Changing a nanobody against a bacterial GIY-YIG nuclease family protein

The starting design is a nanobody modelled against a bacterial GIY-YIG nuclease family protein. Its CDR1 and CDR2 lie along a target helix, while the end of CDR2 and the adjoining framework meet a strand near the target's C terminus. Every structure here, and every gain, loss or lack of effect, is a computational estimate rather than a measurement.

Target sequence: MPASESGSYLLLLHLERPATLRIGALGVHALPAGYYLYAGSALGSGGLGARLGRHLRREKRRHWHIDYLLEAAEVVEVWVVRGGERRECDLARAALALPCASAPIPRFGASDCRCPAHLVHLPRRPRREEVGMGVEGYGAL

Starting nanobody: QVQLQESGGGLVQAGGSLRLSCAVSGITGIFEGMYWYRQAPGKQRELVAIISSDGKKLYADSAKGRFTISRDNTKNTVYLQMDNLKPEDTAVYYCNAEDRSSEYWGQGTQVTVSS

Computed backbone of the complex, before any changes:
């Protein structure tokens, strides 16, 4: 049987209109329109495929901060680093280093680390090549 | 017992097309996620495409524009239409399906694209 593939990833999200959202215990936040990069990892038994499939599902129990955002924003691409090492903090830092990047919700997705946040806002669509780290891409079209 | 059976693989010349099917038996409902993976000799298995129960799709960059994933919930079947095939697409293609607590894998179907 083929082994499930592990990795870390950035979800590229598009929020067409500004939204005010409750993000679980982080409270209510006003989010500008534009693009968001969310850093996560899929090191469990289901691997990258199962994790990405879960992010695409409309009907799901909200568990992570990202689940609340996905009610308003659409997944456009996913950029992946394969391997069993947890790289989500590296990816979050790379996203924050992009031109015009900001972290509108402090500590979003960062409960297990000391990163400022794992969600980054960009006013323009970033290119995968700007992140580096040898990421591979998946897209909706 | 849930079983997934791939079919539709084979030998095709570059530029040609194949349609892979994955029939799911042993369940009466629909799966939340259905997937195509592939594994070429000496390489790691890679995710090719996802389709959710509500029809949202993701494709690997290597497949976008050439491959189309679809599903027929009345037959519990997922498809991968592969057009403009290239030698680099040569691999064993695996169907994968997921419900709330379990995942299921087919045995694979070989696709070989000659130049």

Numbering is sequential along each chain and follows no antibody scheme. Binder Y35 and I50 cover the helix around target G53, and binder L58 spans from target L56 to G139 and A140 on the strand. Binder Y59 and D61 form backbone hydrogen bonds with that strand. Each mutant is made from, and compared with, the best design so far, called the parent sequence.

Mutant 1. Q: Binder I50 in CDR2 rests against target L52, G53 and L56. Is I to Y at position 50 predicted to hold the target more firmly? A: No, far less firmly, and the change is dropped. The mutant cannot be placed reliably on the target, perhaps because tyrosine is too bulky for this spot on the helix.

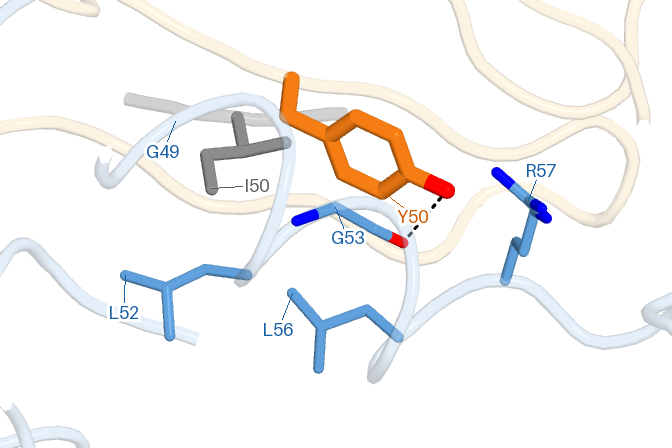
I to Y at binder position 50, with the old side chain gray, the new one orange, and target residues including L52, G53 and L56 blue. These views use one predicted model apiece and draw its polar contacts as dashes; a bond that most other predictions lack is treated as absent in the text.

Mutant 2. Q: Binder K56 in CDR2 only grazes target L56. Estimate whether K to V at position 56 improves, impairs or maintains binding. A: It likely impairs binding severely, so lysine stays. No dependable binding arrangement emerges. The faint original contact does not explain this, though lysine's reach or charge may matter.

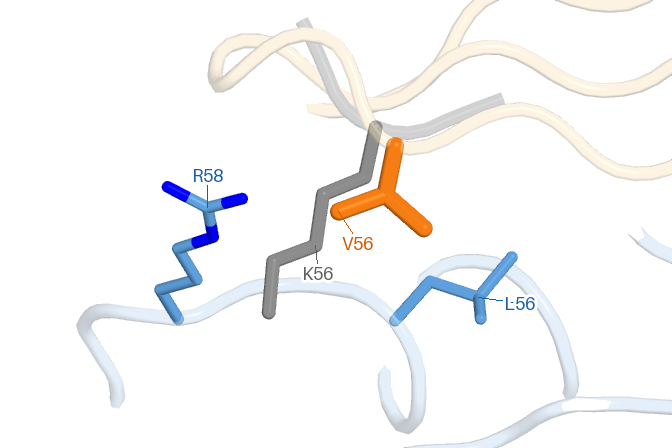
K to V at binder position 56, beside target L56 and R58.

Mutant 3. Q: Binder G33 in CDR1 has no lasting contact with the target. Does G to T at position 33 make the binder stick better? A: Yes, predicted binding improves greatly, and this becomes the parent sequence. T33 settles against target G53. Elsewhere, binder L58 reaches target V78, and binder L47 loses a backbone hydrogen bond to target Y138. Adding a side chain probably fills space that glycine leaves empty beside the helix.

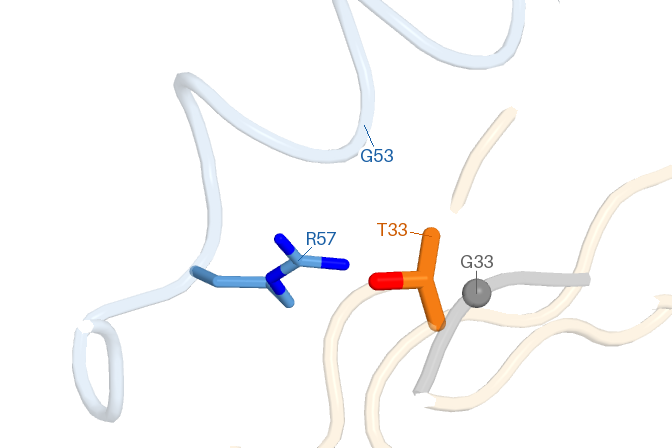
G to T at binder position 33, with target G53 and R57.

Mutant 4. Q: Binder K57 in CDR2 brushes target L56, G139 and A140. Evaluate the effect of K to V at position 57 on affinity. A: Predicted affinity falls sharply, and the parent sequence stands. V57 skims target L56 and L141. The backbone bond from binder Y59 moves from target G139 to A140, while binder L58 loses target V78 and G139. The pairing with the strand may have slipped into a poorer alignment.

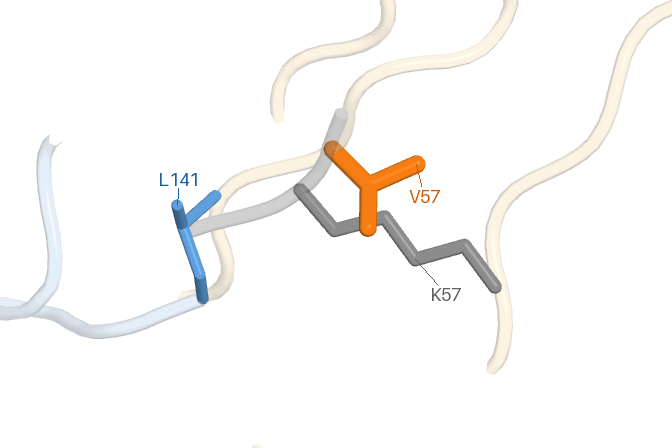
K to V at binder position 57, near target L141.

Mutant 5. Q: Binder Y35 lies against target G49 and G53, binder K57 grazes target L56, G139 and A140, and binder L58 presses on those same residues and V78. Would you keep or drop a mutant with Y to H at position 35, K to D at position 57 and L to M at position 58? A: Drop it, since predicted binding suffers badly. No trustworthy placement is found. The changes alter packing residues and reverse a charge together, so none can be blamed alone.

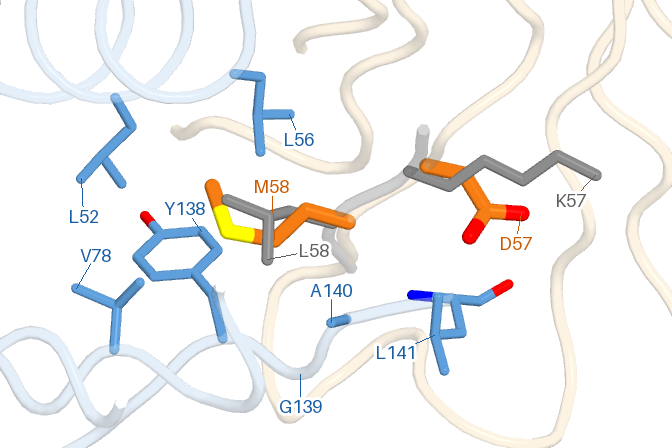
L to M at binder position 58 and K to D at 57, overlaid on the parent's pose near target L56, V78 and Y138 to L141.

Mutant 6. Q: Binder K56 now sits near the similarly charged target R58. What is the predicted binding consequence of K to Q at position 56? A: Decline. It is a large one, so lysine stays. Q56 rests on target R58, but binder Y35 loses target G49, binder L58 loses target V78, and the binder Y59 backbone bond shifts to target A140. With valine also faring poorly, a positive charge here seems useful despite the nearby arginine.

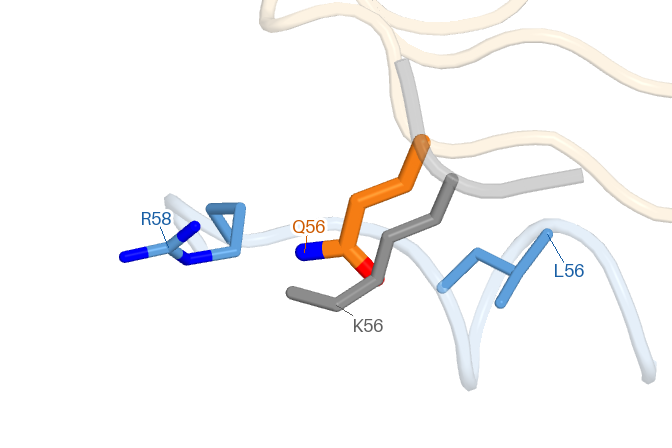
K to Q at binder position 56, with target L56 and R58.

Mutant 7. Q: Binder S52 in CDR2 only just reaches target L56. Does S to T at position 52 leave the target more firmly bound? A: Yes, more firmly by prediction, and this becomes the parent sequence. T52 fits against target L56 and R57. Its extra methyl group plausibly turns a glancing touch into real packing, while the residue stays small and uncharged.

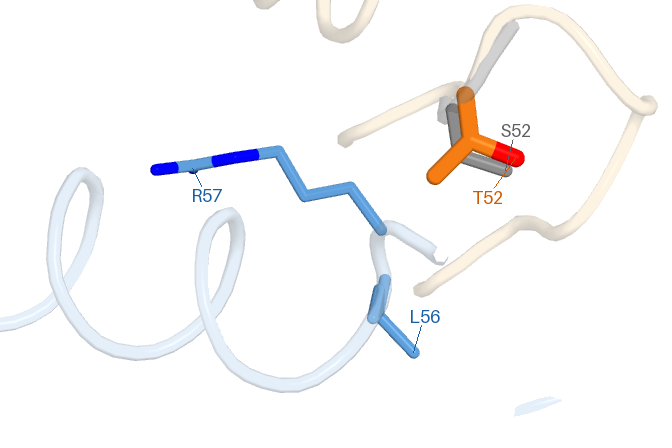
S to T at binder position 52, beside target L56 and R57.

Mutant 8. Q: Binder G55 in CDR2 and S102 in CDR3 make no consistent contact, while E103 in CDR3 brushes target M1 and P2. Estimate whether G to R at position 55, S to D at position 102 and E to S at position 103 together improve, impair or maintain binding. A: They likely maintain it, and are not carried forward. None of the new residues engages the target steadily, which probably explains why their charges matter little.

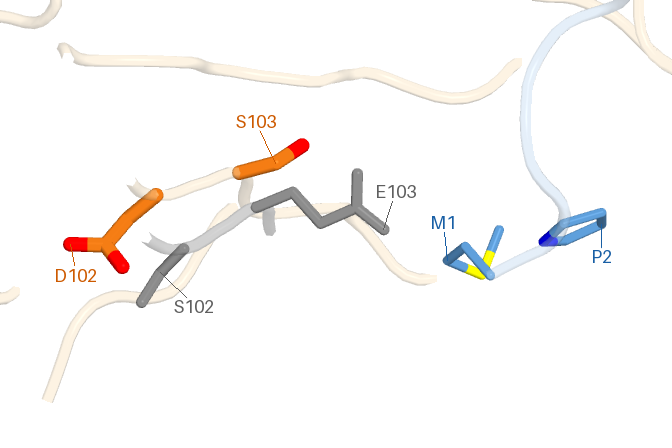
E to S at binder position 103 and S to D at 102, with target M1 and P2.

Mutant 9. Q: Binder K56 now hydrogen bonds to the backbone of target L56. In the binder's CDR3, E98 grazes target A50 and S101 has no regular partner. Do K to R at position 56, E to D at position 98 and S to G at position 101 make the binder stick better? A: Yes, computed binding improves, and all three enter the parent sequence. R56 keeps the hydrogen bond, leans on target L56 and forms a salt bridge with target E74, although it lies near target R58. D98 and G101 gain no contacts. Arginine's long reach and broad charged tip are a plausible cause, but this mutant does not isolate them.

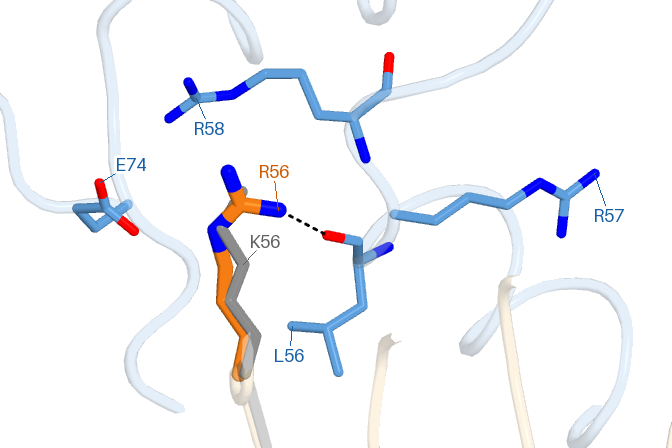
K to R at binder position 56, among target L56, R57, R58 and E74.

Mutant 10. Q: Binder T33 touches target G53, binder Y59 in CDR2 pairs its backbone with target G139, and binder E103 skims target S45 and G46. Evaluate the effect on affinity of T to L at position 33, Y to L at position 59 and E to P at position 103. A: No discernible effect is predicted, and the parent sequence stands. L33 reaches target R57 as well as G53, L59 keeps the backbone bond and adds target L141, and P103 has no stable contact. Binder E32 gains a salt bridge to target R57, but binder Y35 and I50 lose some helix packing, so gains and losses may cancel.

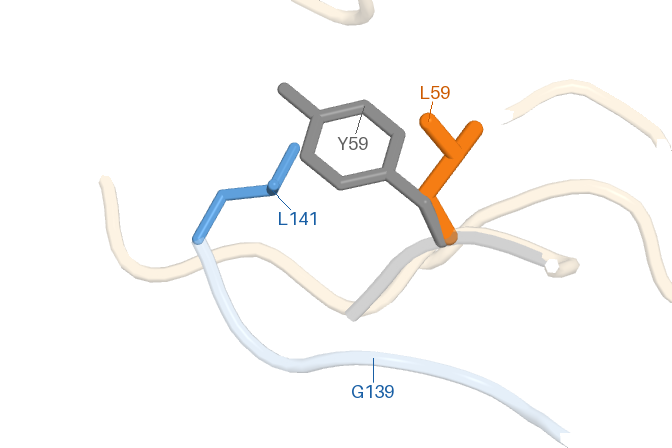
Y to L at binder position 59, with target G139 and L141.

Mutant 11. Q: Binder T52 contacts target L56 and R57, binder R56 engages target L56 and E74, and binder L58 covers target L56, G139 and A140. Would you keep or drop a mutant with T to D at position 52, R to K at position 56 and L to T at position 58? A: Drop it, as binding is expected to be far weaker. The complex has no convincing arrangement. More polar side chains around the hydrophobic target L56 could be costly, as could losing arginine, but these effects cannot be separated.

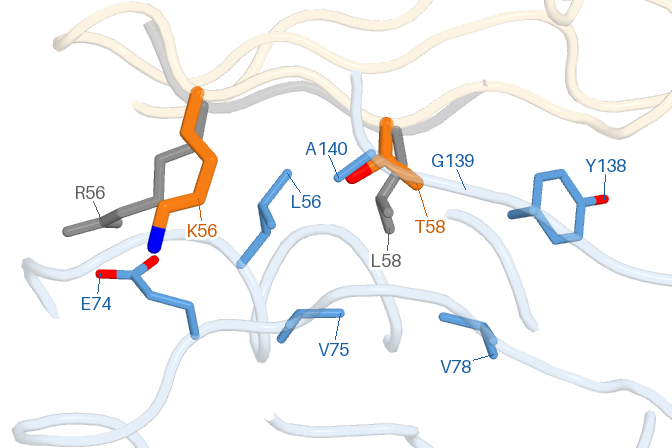
L to T at binder position 58 and R to K at 56, overlaid on the parent's pose near target L56, E74, G139 and A140.

Mutant 12. Q: Binder Y35 in CDR1 spreads across target G49, A50 and G53. Describe the predicted binding consequence of Y to N at position 35. A: Decline. Tyrosine is retained. N35 holds only target G49, and binder T33 and I50 both lose target G53. Binder E32 gains a salt bridge to target R57 and binder Y37 a hydrogen bond to target G49, apparently without compensating. A broad ring probably suits the flat surface that these glycines create.

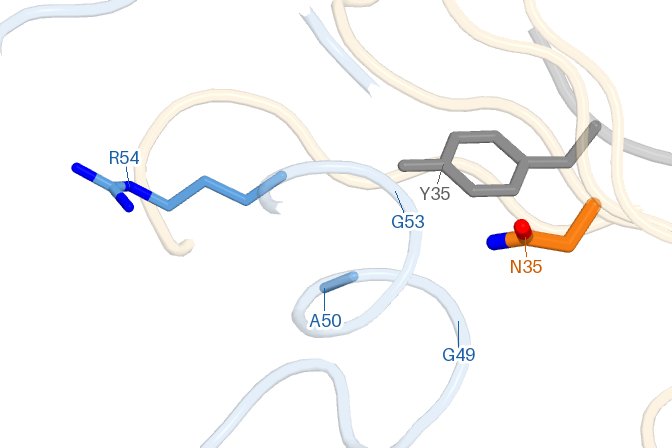
Y to N at binder position 35, with target G49, A50, G53 and R54.

Mutant 13. Q: Binder T52 meets target L56 and R57, binder R56 links target L56 and E74, and binder Y59 bonds to the backbone of target G139. Is the target held more firmly with T to I at position 52, R to N at position 56 and Y to V at position 59? A: No, less firmly in the prediction, so the parent sequence remains. I52 and V59 preserve their predecessors' contacts, while N56 keeps only the hydrogen bond to target L56. The lost salt bridge and packing may be responsible, though the changes come together and binder T33 also loses target G53.

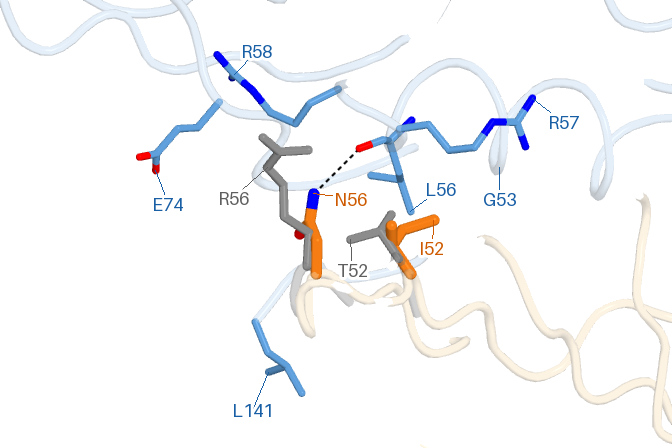
R to N at binder position 56 and T to I at 52, near target L56, R57, R58 and E74.

Mutant 14. Q: Binder T33 sits on target G53, binder Y35 on target G49, A50 and G53, and binder L58 on target L56, G139 and A140. Estimate how T to V at position 33, Y to T at position 35 and L to A at position 58 affect binding. A: They likely impair it greatly, and are dropped. V33 still meets target G53, but T35 and A58 hardly reach the target, and binder I50 loses target G53 and L56. Shrinking the larger side chains together probably hollows out the interface.

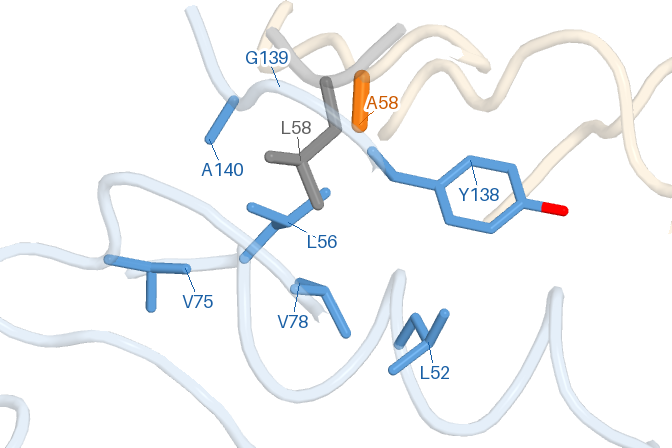
L to A at binder position 58, with target residues including L56, V78, G139 and A140.

Mutant 15. Q: Binder T33 rests against target G53. Does T to V at position 33 alone make the binder stick better? A: No, predicted binding stays roughly where it is, and threonine remains. V33 contacts target R57 instead, and binder E32 gains a salt bridge to that arginine, while binder Y35, I50 and T52 each lose some packing. The threonine hydroxyl seems dispensable, which points to the changes at 35 and 58 as the likely trouble in mutant 14.

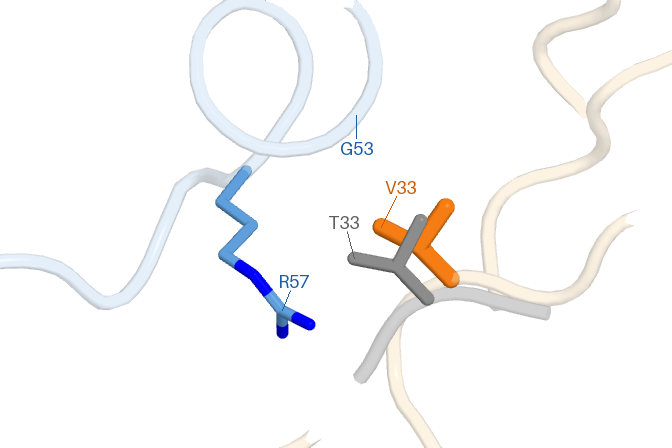
T to V at binder position 33, beside target G53 and R57.

The best design overall is mutant 9. It carries G to T at position 33, S to T at position 52, K to R at position 56, E to D at position 98 and S to G at position 101. It is predicted to bind far better than the starting design, and its interface is modelled with confidence.

Final nanobody: QVQLQESGGGLVQAGGSLRLSCAVSGITGIFETMYWYRQAPGKQRELVAIITSDGRKLYADSAKGRFTISRDNTKNTVYLQMDNLKPEDTAVYYCNADDRGSEYWGQGTQVTVSS

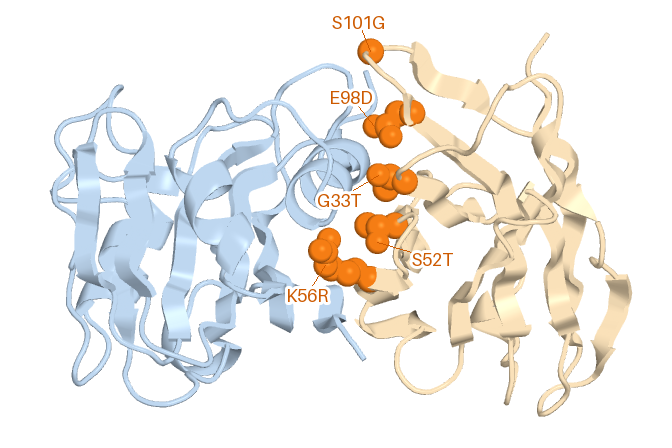
The whole final complex, with the target pale blue, the binder pale orange and side chains that differ from the start as orange spheres.

The predictions favor a binder that closely covers the target helix from G49 to L56. On the binder, that means a broad ring at 35, isoleucine at 50 and leucine at 58, supported by threonine at 52. Position 33 benefits from a modest side chain, with threonine and valine doing about equally well. Position 56 favors a long, positive residue, and arginine there can reach target E74.

Along the target's terminal strand, the favored design keeps backbone bonds from binder Y59 and D61 and packing from binder L47, A60 and K64, with D61 also forming a salt bridge to target R128. The tested CDR3 positions appear to add little direct contact. The predictions argue against a bulky ring at binder position 50, neutral replacements at 56, replacing K57 with valine and shrinking Y35. On evidence from combined changes only, they also discourage a small or polar residue at 58.